# Shaping a minibinder against a bacterial PRC-barrel protein

The target is a bacterial PRC-barrel domain-containing protein. Its site is a helix rich in nonpolar side chains, together with neighbouring strands and loops.

Target sequence: MYLIQDQKKETIAYIENMMILDTNHEHVIGILIGDCFFGHNKKVVGKIINQTVYLLNGEIVGKVELNQAYKNANIKKSLMVEAWDFLMNINEHTGSWIEITKKWSKTPLLSHLN

Starting 70-residue binder: GITLRDVGEQLLARLDAMDYNVSEAEKERMRREQKRLVRGAILAVEGVPPPVAEANIRVGNMIIDWYLSQ

Structure prediction before any mutation:
């Protein structure tokens, strides 16, 4: 299991089995397909490249880290159903190149997933 | 036409209706059969990009595994 940290090294989301989960592990807030991630509007929000979470404009919204405090928790059926509902409405997958930067976005990841 | 939503709803309905008071060998046969069926149904849906189809198959397989791990 992986986690996503903000610029202050605080955990803002988790990644498990292509699901991006909120910090309480209660809801799917995004979906990974390949290197692209999607939010609730079912459009590509950005990419994860070399453990860095980028918006399409190349600004950073997160860093991916391995969760050393791994929990052997059973994934709830409701999360899997949420993930599938996310996927059912995705009609496009663009592998467009982005020009990455070292600049952190002024708006947090969660704002972009809405 | 059949949509990915139709495939998902039909799978969940089947899994909810199945009898799980069976042997582990029968559960393993059910697992393989359901994974084969959902993959075939997803791949038959028109207009789905291949990466999206594979993502749907992965989540369908996870749901099947969850039901048959009870």
């Amino acid at each position: 299991m992986y986690l996503i940290q903000d610029q202050k090294k605080e955990t803002i989301a988790y990644i498990e089995n292509m699901m991006i989960l909120d910090t309480n592990h209660e809801h799917v807030i995004g979906i990974l397909i390949g290197d692209c991630f999607f939010g609730h509007n079912k459009k590509v929000v950005g990419k994860i490249i070399n453990q860095t979470v980028y918006l399409l404009n190349g600004e950073i919204v997160g860093k991916v880290e391995l969760n050393q405090a791994y929990k052997n928790a059973n994934i709830k059926k409701s999360l899997m159903v949420e993930a599938w509902d996310f996927l059912m409405n995705i009609n496009e997958h663009t592998g467009s190149w982005i020009e990455i930067t070292k600049k952190w976005s002024k708006t947090p990841l969660l704002s972009h997933l809405n | 036409g059949i949509t990915l939503r139709d495939v998902g709803e039909q799978l969940l309905a089947r899994l909810d209706a199945m009898d799980y008071n069976v042997s582990e060998a029968e559960k393993e046969r059910m697992r393989r059969e359901q994974k084969r069926l959902v993959r075939g149904a997803i791949l038959a849906v028109e207009g789905v990009p291949p990466p999206v189809a594979e993502a749907n198959i992965r989540v369908g397989n996870m749901i099947i595994d969850w039901y048959l791990s009870q």

The binder's third helix lies across target M18, M80, W84 and L87, while its first and second helices also reach W84. Every structure and effect on binding here comes from computer prediction, not measurement. Each design mutates the baseline, the best design so far, and its mutations carry forward only if it becomes the new baseline.

## The ends of the interface

What does P49V do in the loop before the binder's third helix? It is predicted to impair binding. Proline rests against target N91 and E92, whereas valine only grazes H93. The rigid ring may hold the two loops together.

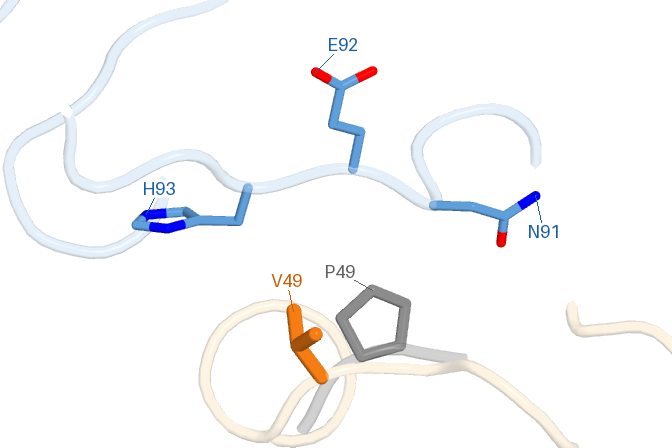
P49V beside target N91, E92 and H93, with the old side chain gray, the new one orange and target residues blue. Only one of the repeated predictions is pictured each time, with dashes for its possible hydrogen bonds; a bond that most other predictions lack is treated as absent in the text.

What if P49Q is paired with W66D? The modelled interaction gets much weaker, with no reliable placement for the binder. Besides losing the proline, the design gives up a third-helix ring that covers target K77 and M80 and hydrogen-bonds to the I75 backbone. Aspartate probably replaces that surface poorly, though either mutation could be responsible.

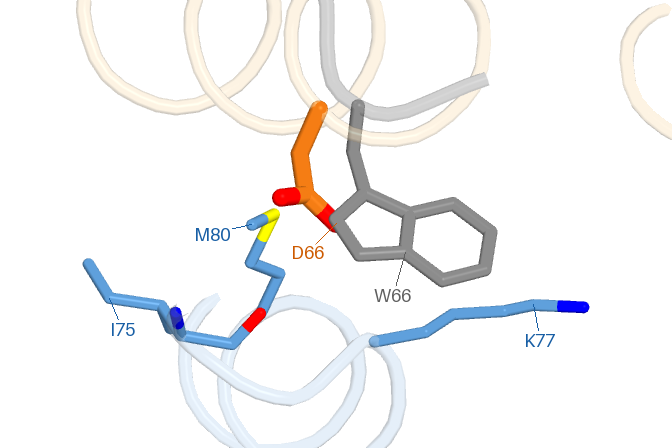
W66D overlaid on the baseline pose, near target I75, K77 and M80.

How do R5K in the first helix and V52Y in the third fare? The pair is inferior by the score. Tyrosine turns valine's glancing contacts into packing against target I33, F38, I90, E92 and H93, with backbone hydrogen bonds to the last two. However, binder P51 loses target H93, and lysine keeps target M88 but lacks arginine's salt bridge to D85. Added contacts need not mean a net gain.

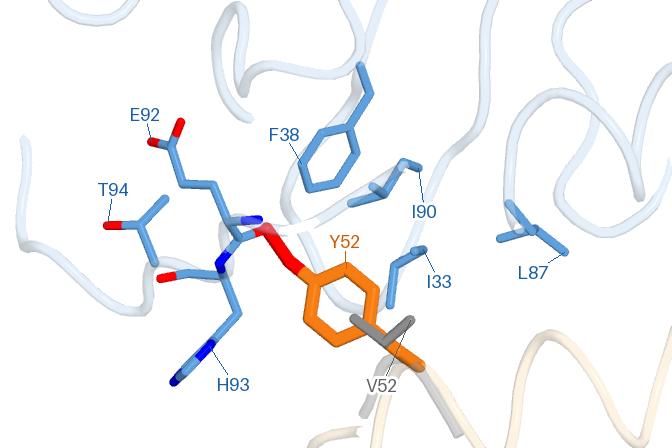
V52Y among target I33, F38, I90, E92 and H93.

## The face of the third helix and its neighbours

What follows from A55L with V59R? They are predicted to impair binding severely, leaving the binder's position uncertain. In the baseline, binder A55 meets target I33 and L87, and binder V59 sits among target M18, W84 and L87. Crowding and a buried charge are both plausible causes.

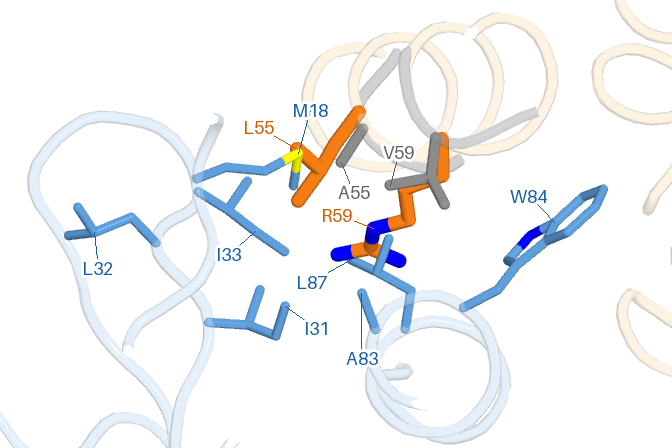
V59R and A55L overlaid on the baseline pose, near target M18, I33, W84 and L87.

And if A55L comes with P51M and I63L? The modelled interaction gets weaker. Binder M51 adds target I33 and binder L55 adds target M18, but L63 keeps only target M80, giving up W84. Elsewhere contacts shift both ways, with binder L11 also leaving W84. Poorer coverage of that tryptophan may outweigh the gains.

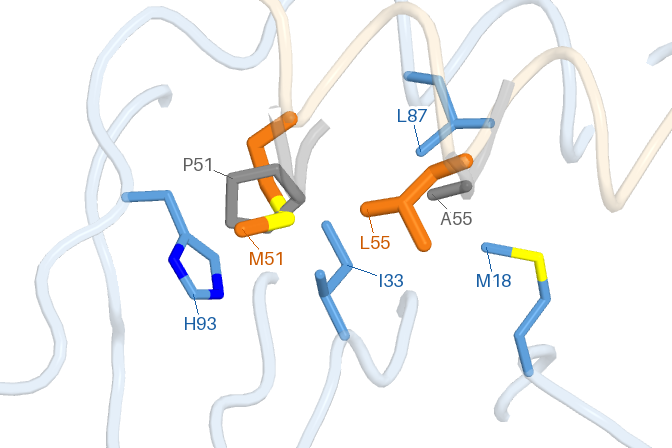
A55L and P51M with target M18, I33, L87 and H93.

What comes of G1S with R58E? This design is superior by the score and becomes the baseline. Binder position 1 has no lasting target contact in either form, and position 58 leans on target M18 despite its reversed charge. The contacts do not explain the gain.

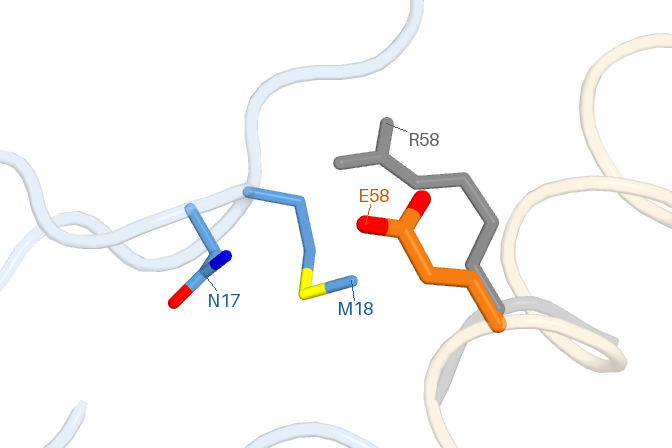
R58E beside target N17 and M18.

How does the binder respond to L11M with A55S? It is far inferior by the score, and no dependable complex emerges. Binder L11 normally touches target W84, and binder A55 faces target I33 and L87. A hydroxyl may be unwelcome on that nonpolar patch, but the more flexible methionine could also contribute.

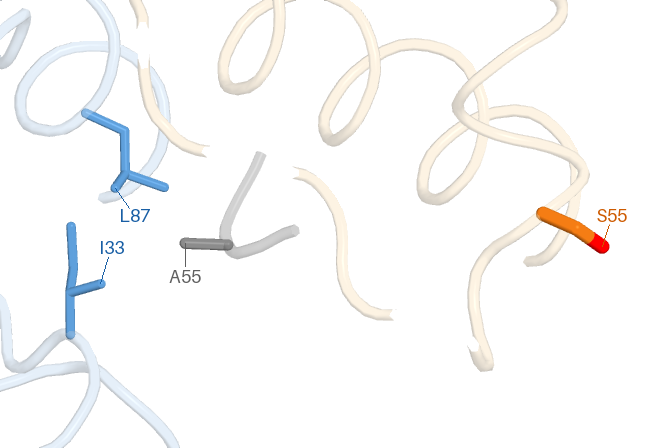
A55S overlaid on the baseline pose, near target I33 and L87.

What does A55L do alone? It is predicted to impair binding greatly, with no trustworthy placement. Alanine's space beside target I33 and L87 seems too tight for leucine. The earlier triple mutant does dock with L55, perhaps because its other mutations let the helix shift.

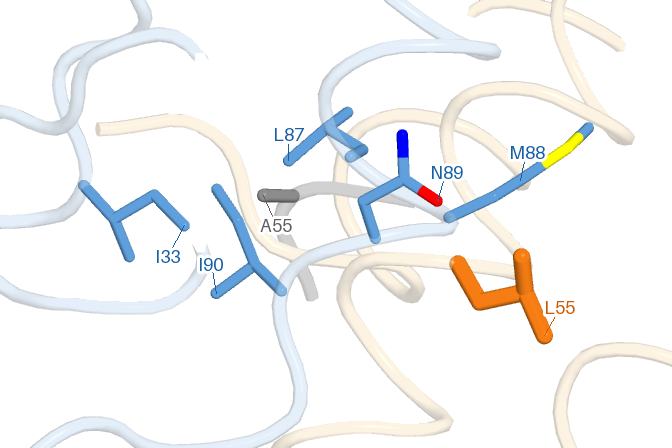
A55L overlaid on the baseline pose, near target I33, L87 and I90.

What about M62F, farther along the helix? The modelled interaction becomes much weaker, and the binding geometry is unresolved. Methionine lies against target M80, where its flexible chain may fit in a way a rigid ring cannot.

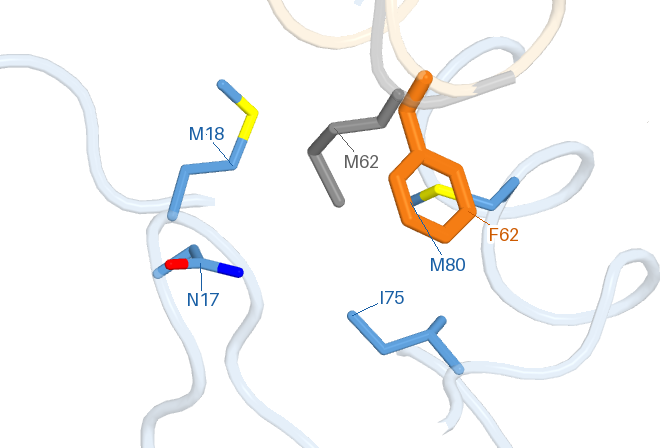
M62F with target N17, M18, I75 and M80.

## Around target W84

What happens with N56Y and V59W together? Predicted binding is about unchanged. Tyrosine trades asparagine's hydrogen bond to target W84 for packing and backbone hydrogen bonds at L87 and M88. Binder W59 keeps target W84 and L87, loses M18 and bonds to the M80 backbone. Meanwhile binder L11 and V38 leave W84 and binder R5 loses its salt bridge, so gains and losses may cancel.

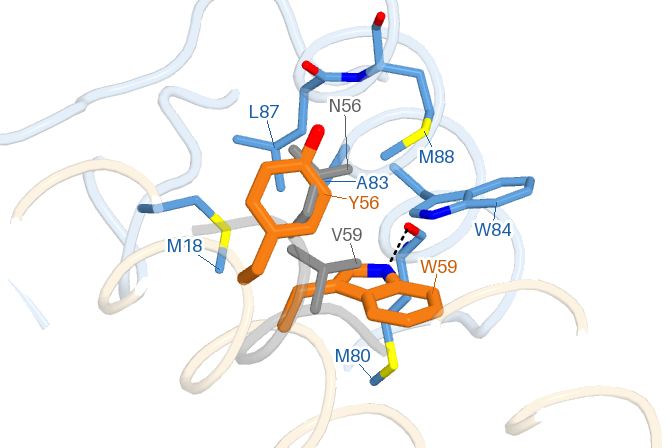
V59W and N56Y among target M18, M80, W84, L87 and M88.

How do G8N, G47A and P51Q compare with the baseline? They are far inferior by the score. Binder position 8 loses its faint contact with target W84 and M88, while 47 still skims target N91 and 51 still meets target H93. Binder V38 also leaves W84. Replacing glycines and a proline might disturb the binder's shape, but the contacts hardly explain so large a drop.

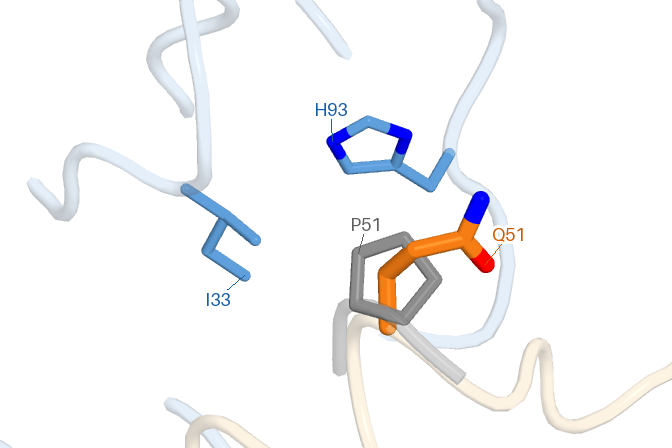
P51Q beside target I33 and H93.

What is the effect of L12A in the first helix? It is predicted to impair binding sharply, and the binder has no convincing position. Binder L12 makes no persistent target contact in the baseline, so its bulk may instead support the helical bundle.

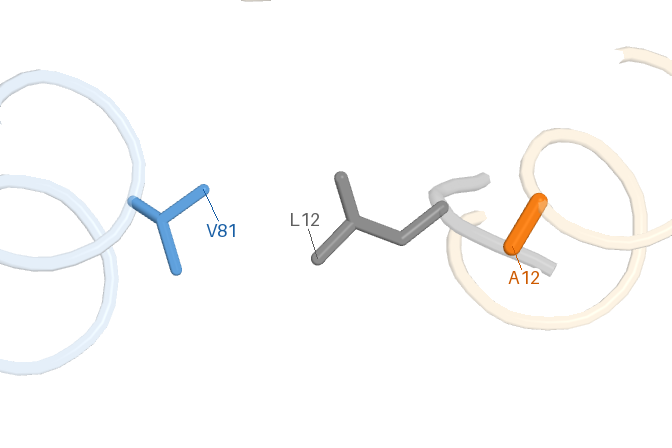
L12A overlaid on the baseline pose, near target V81.

What is the effect of N56A in the third helix? The modelled interaction gets much stronger, making this the baseline. Asparagine's hydrogen bond to target W84 gives way to nonpolar contact. Binder V7 and I42 close in on the ring, and the backbone of binder L4 now hydrogen-bonds to it. Removing the amide apparently lets W84 settle between the helices. The gain comes even though binder L11 leaves W84 and the salt bridges from binder R5 and D16 to target D85 and K77 disappear.

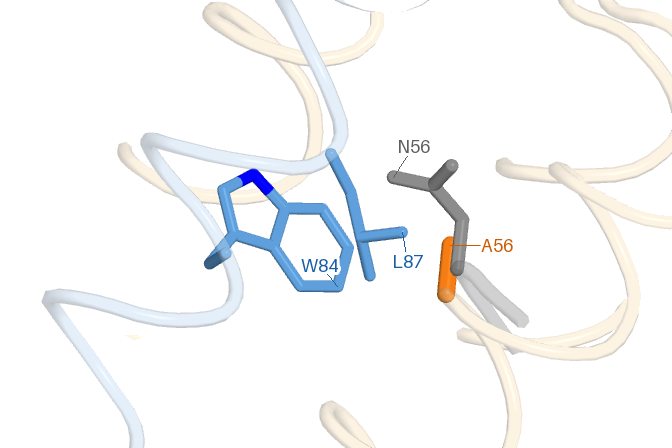
N56A beside target W84 and L87.

Where do G8D and E58H lead? The design is inferior by the score. Histidine keeps glutamate's contact with target M18. Aspartate presses on target W84, which glycine only brushes, but sits near the negative D85, and binder A56 loses W84. Charge repulsion is a plausible cause, though neither mutation is tested alone.

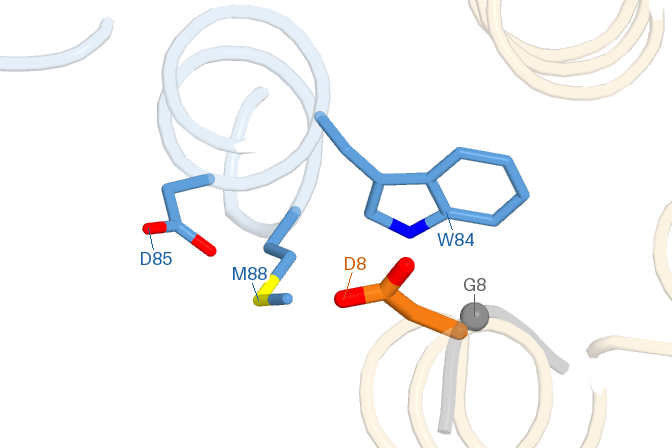
G8D with target W84, D85 and M88.

## Along the target helix and its flanks

What do I42V, A56L and W66Y do together? They are predicted to improve binding, and all three join the baseline. Binder V42 retains target W84, and binder Y66 retains target K77 and M80. Leucine extends position 56 from target W84 to L87, while binder V38 regains W84 and binder V59 loses L87. Fuller nonpolar packing around W84 may help, but the credit belongs to the set.

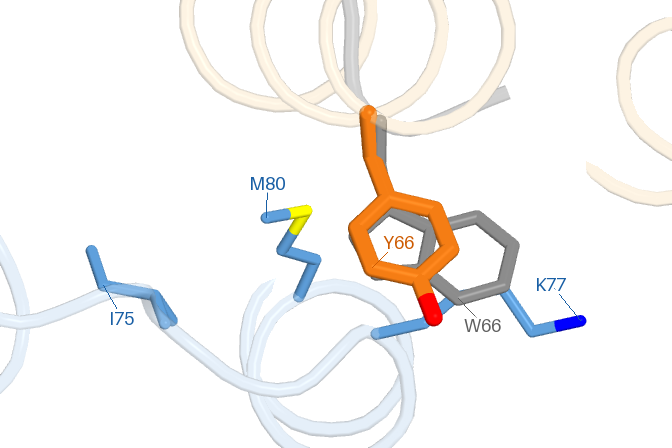
W66Y near target I75, K77 and M80.

How about V38A, A55V and I63V? The design is roughly level by the score. Binder V55 reaches target M18 and I33 as well as L87, binder A38 loses target W84, and binder V63 stays on target M80. Modest growth at 55 appears tolerable in this company.

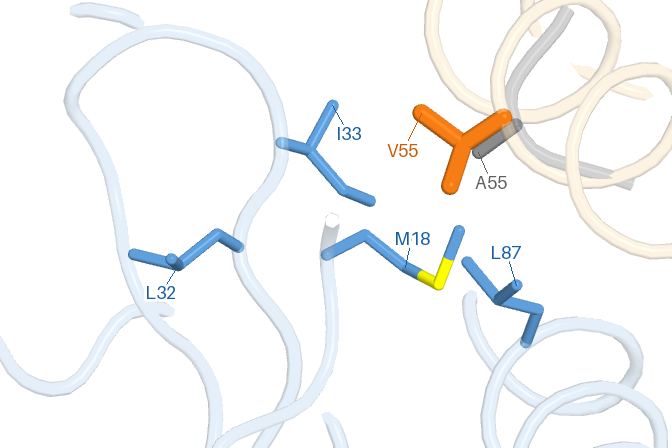
A55V among target M18, L32, I33 and L87.

What results from L4W with M62W? The modelled interaction weakens. Binder position 4 keeps its backbone hydrogen bond to target W84 and its contact with M88, and position 62 adds target M19 to N17 and M80. No lost contact explains this, although a poor fit for rings at 62 would agree with M62F.

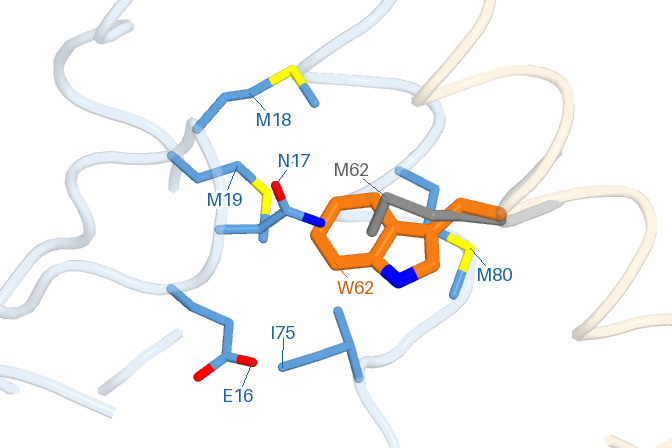
M62W near target N17, M18, M19 and M80.

What does G8Y with Y67K bring? The modelled interaction stays about as strong, and the baseline stands. Unlike glycine, binder Y8 lies firmly against target V81 and W84, and binder R5 regains its salt bridge to target D85. Lysine forfeits tyrosine's hydrogen bond and packing with target K77, and binder V38 leaves W84. These changes may offset each other.

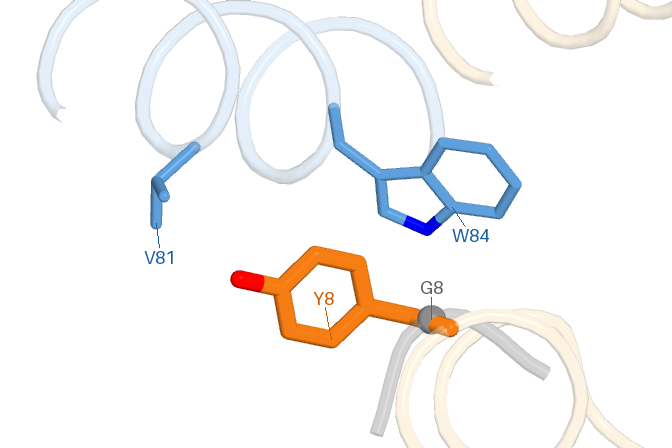
G8Y beside target V81 and W84.

## The whole interface

The best design carries G1S, I42V, N56L (by way of alanine), R58E and W66Y. It is far superior to the start by the score, and its interface is predicted with confidence.

Final sequence: SITLRDVGEQLLARLDAMDYNVSEAEKERMRREQKRLVRGAVLAVEGVPPPVAEALIEVGNMIIDYYLSQ

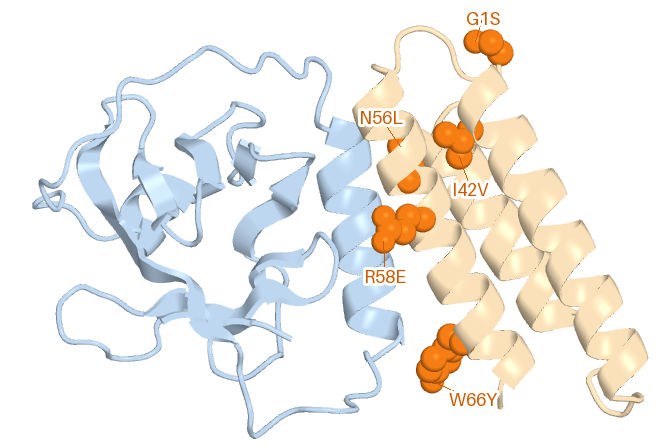
The final complex, with the target pale blue, the binder pale orange and side chains that differ from the start as orange spheres.

Above all, the predictions favor a nonpolar enclosure for target W84, formed by binder V7, V38, V42, L56 and V59, with a hydrogen bond from the L4 backbone. The clearest evidence is at binder position 56, where alanine far outperforms asparagine and leucine belongs to a further gain. The starting salt bridges appear dispensable.

Around that centre, they favor a small nonpolar binder residue at 55 against target L87, methionine at 62 against target M80, and aromatic side chains near target K77, especially at binder position 66. They also favor keeping binder P49 by the target loop and binder L12, despite its lack of steady target contact.

They argue against leucine at binder position 55 and rings at 62. With less certainty, because these mutations come in combinations, they also disfavor serine at 55, charges at 59 or 66, and aspartate or asparagine at 8.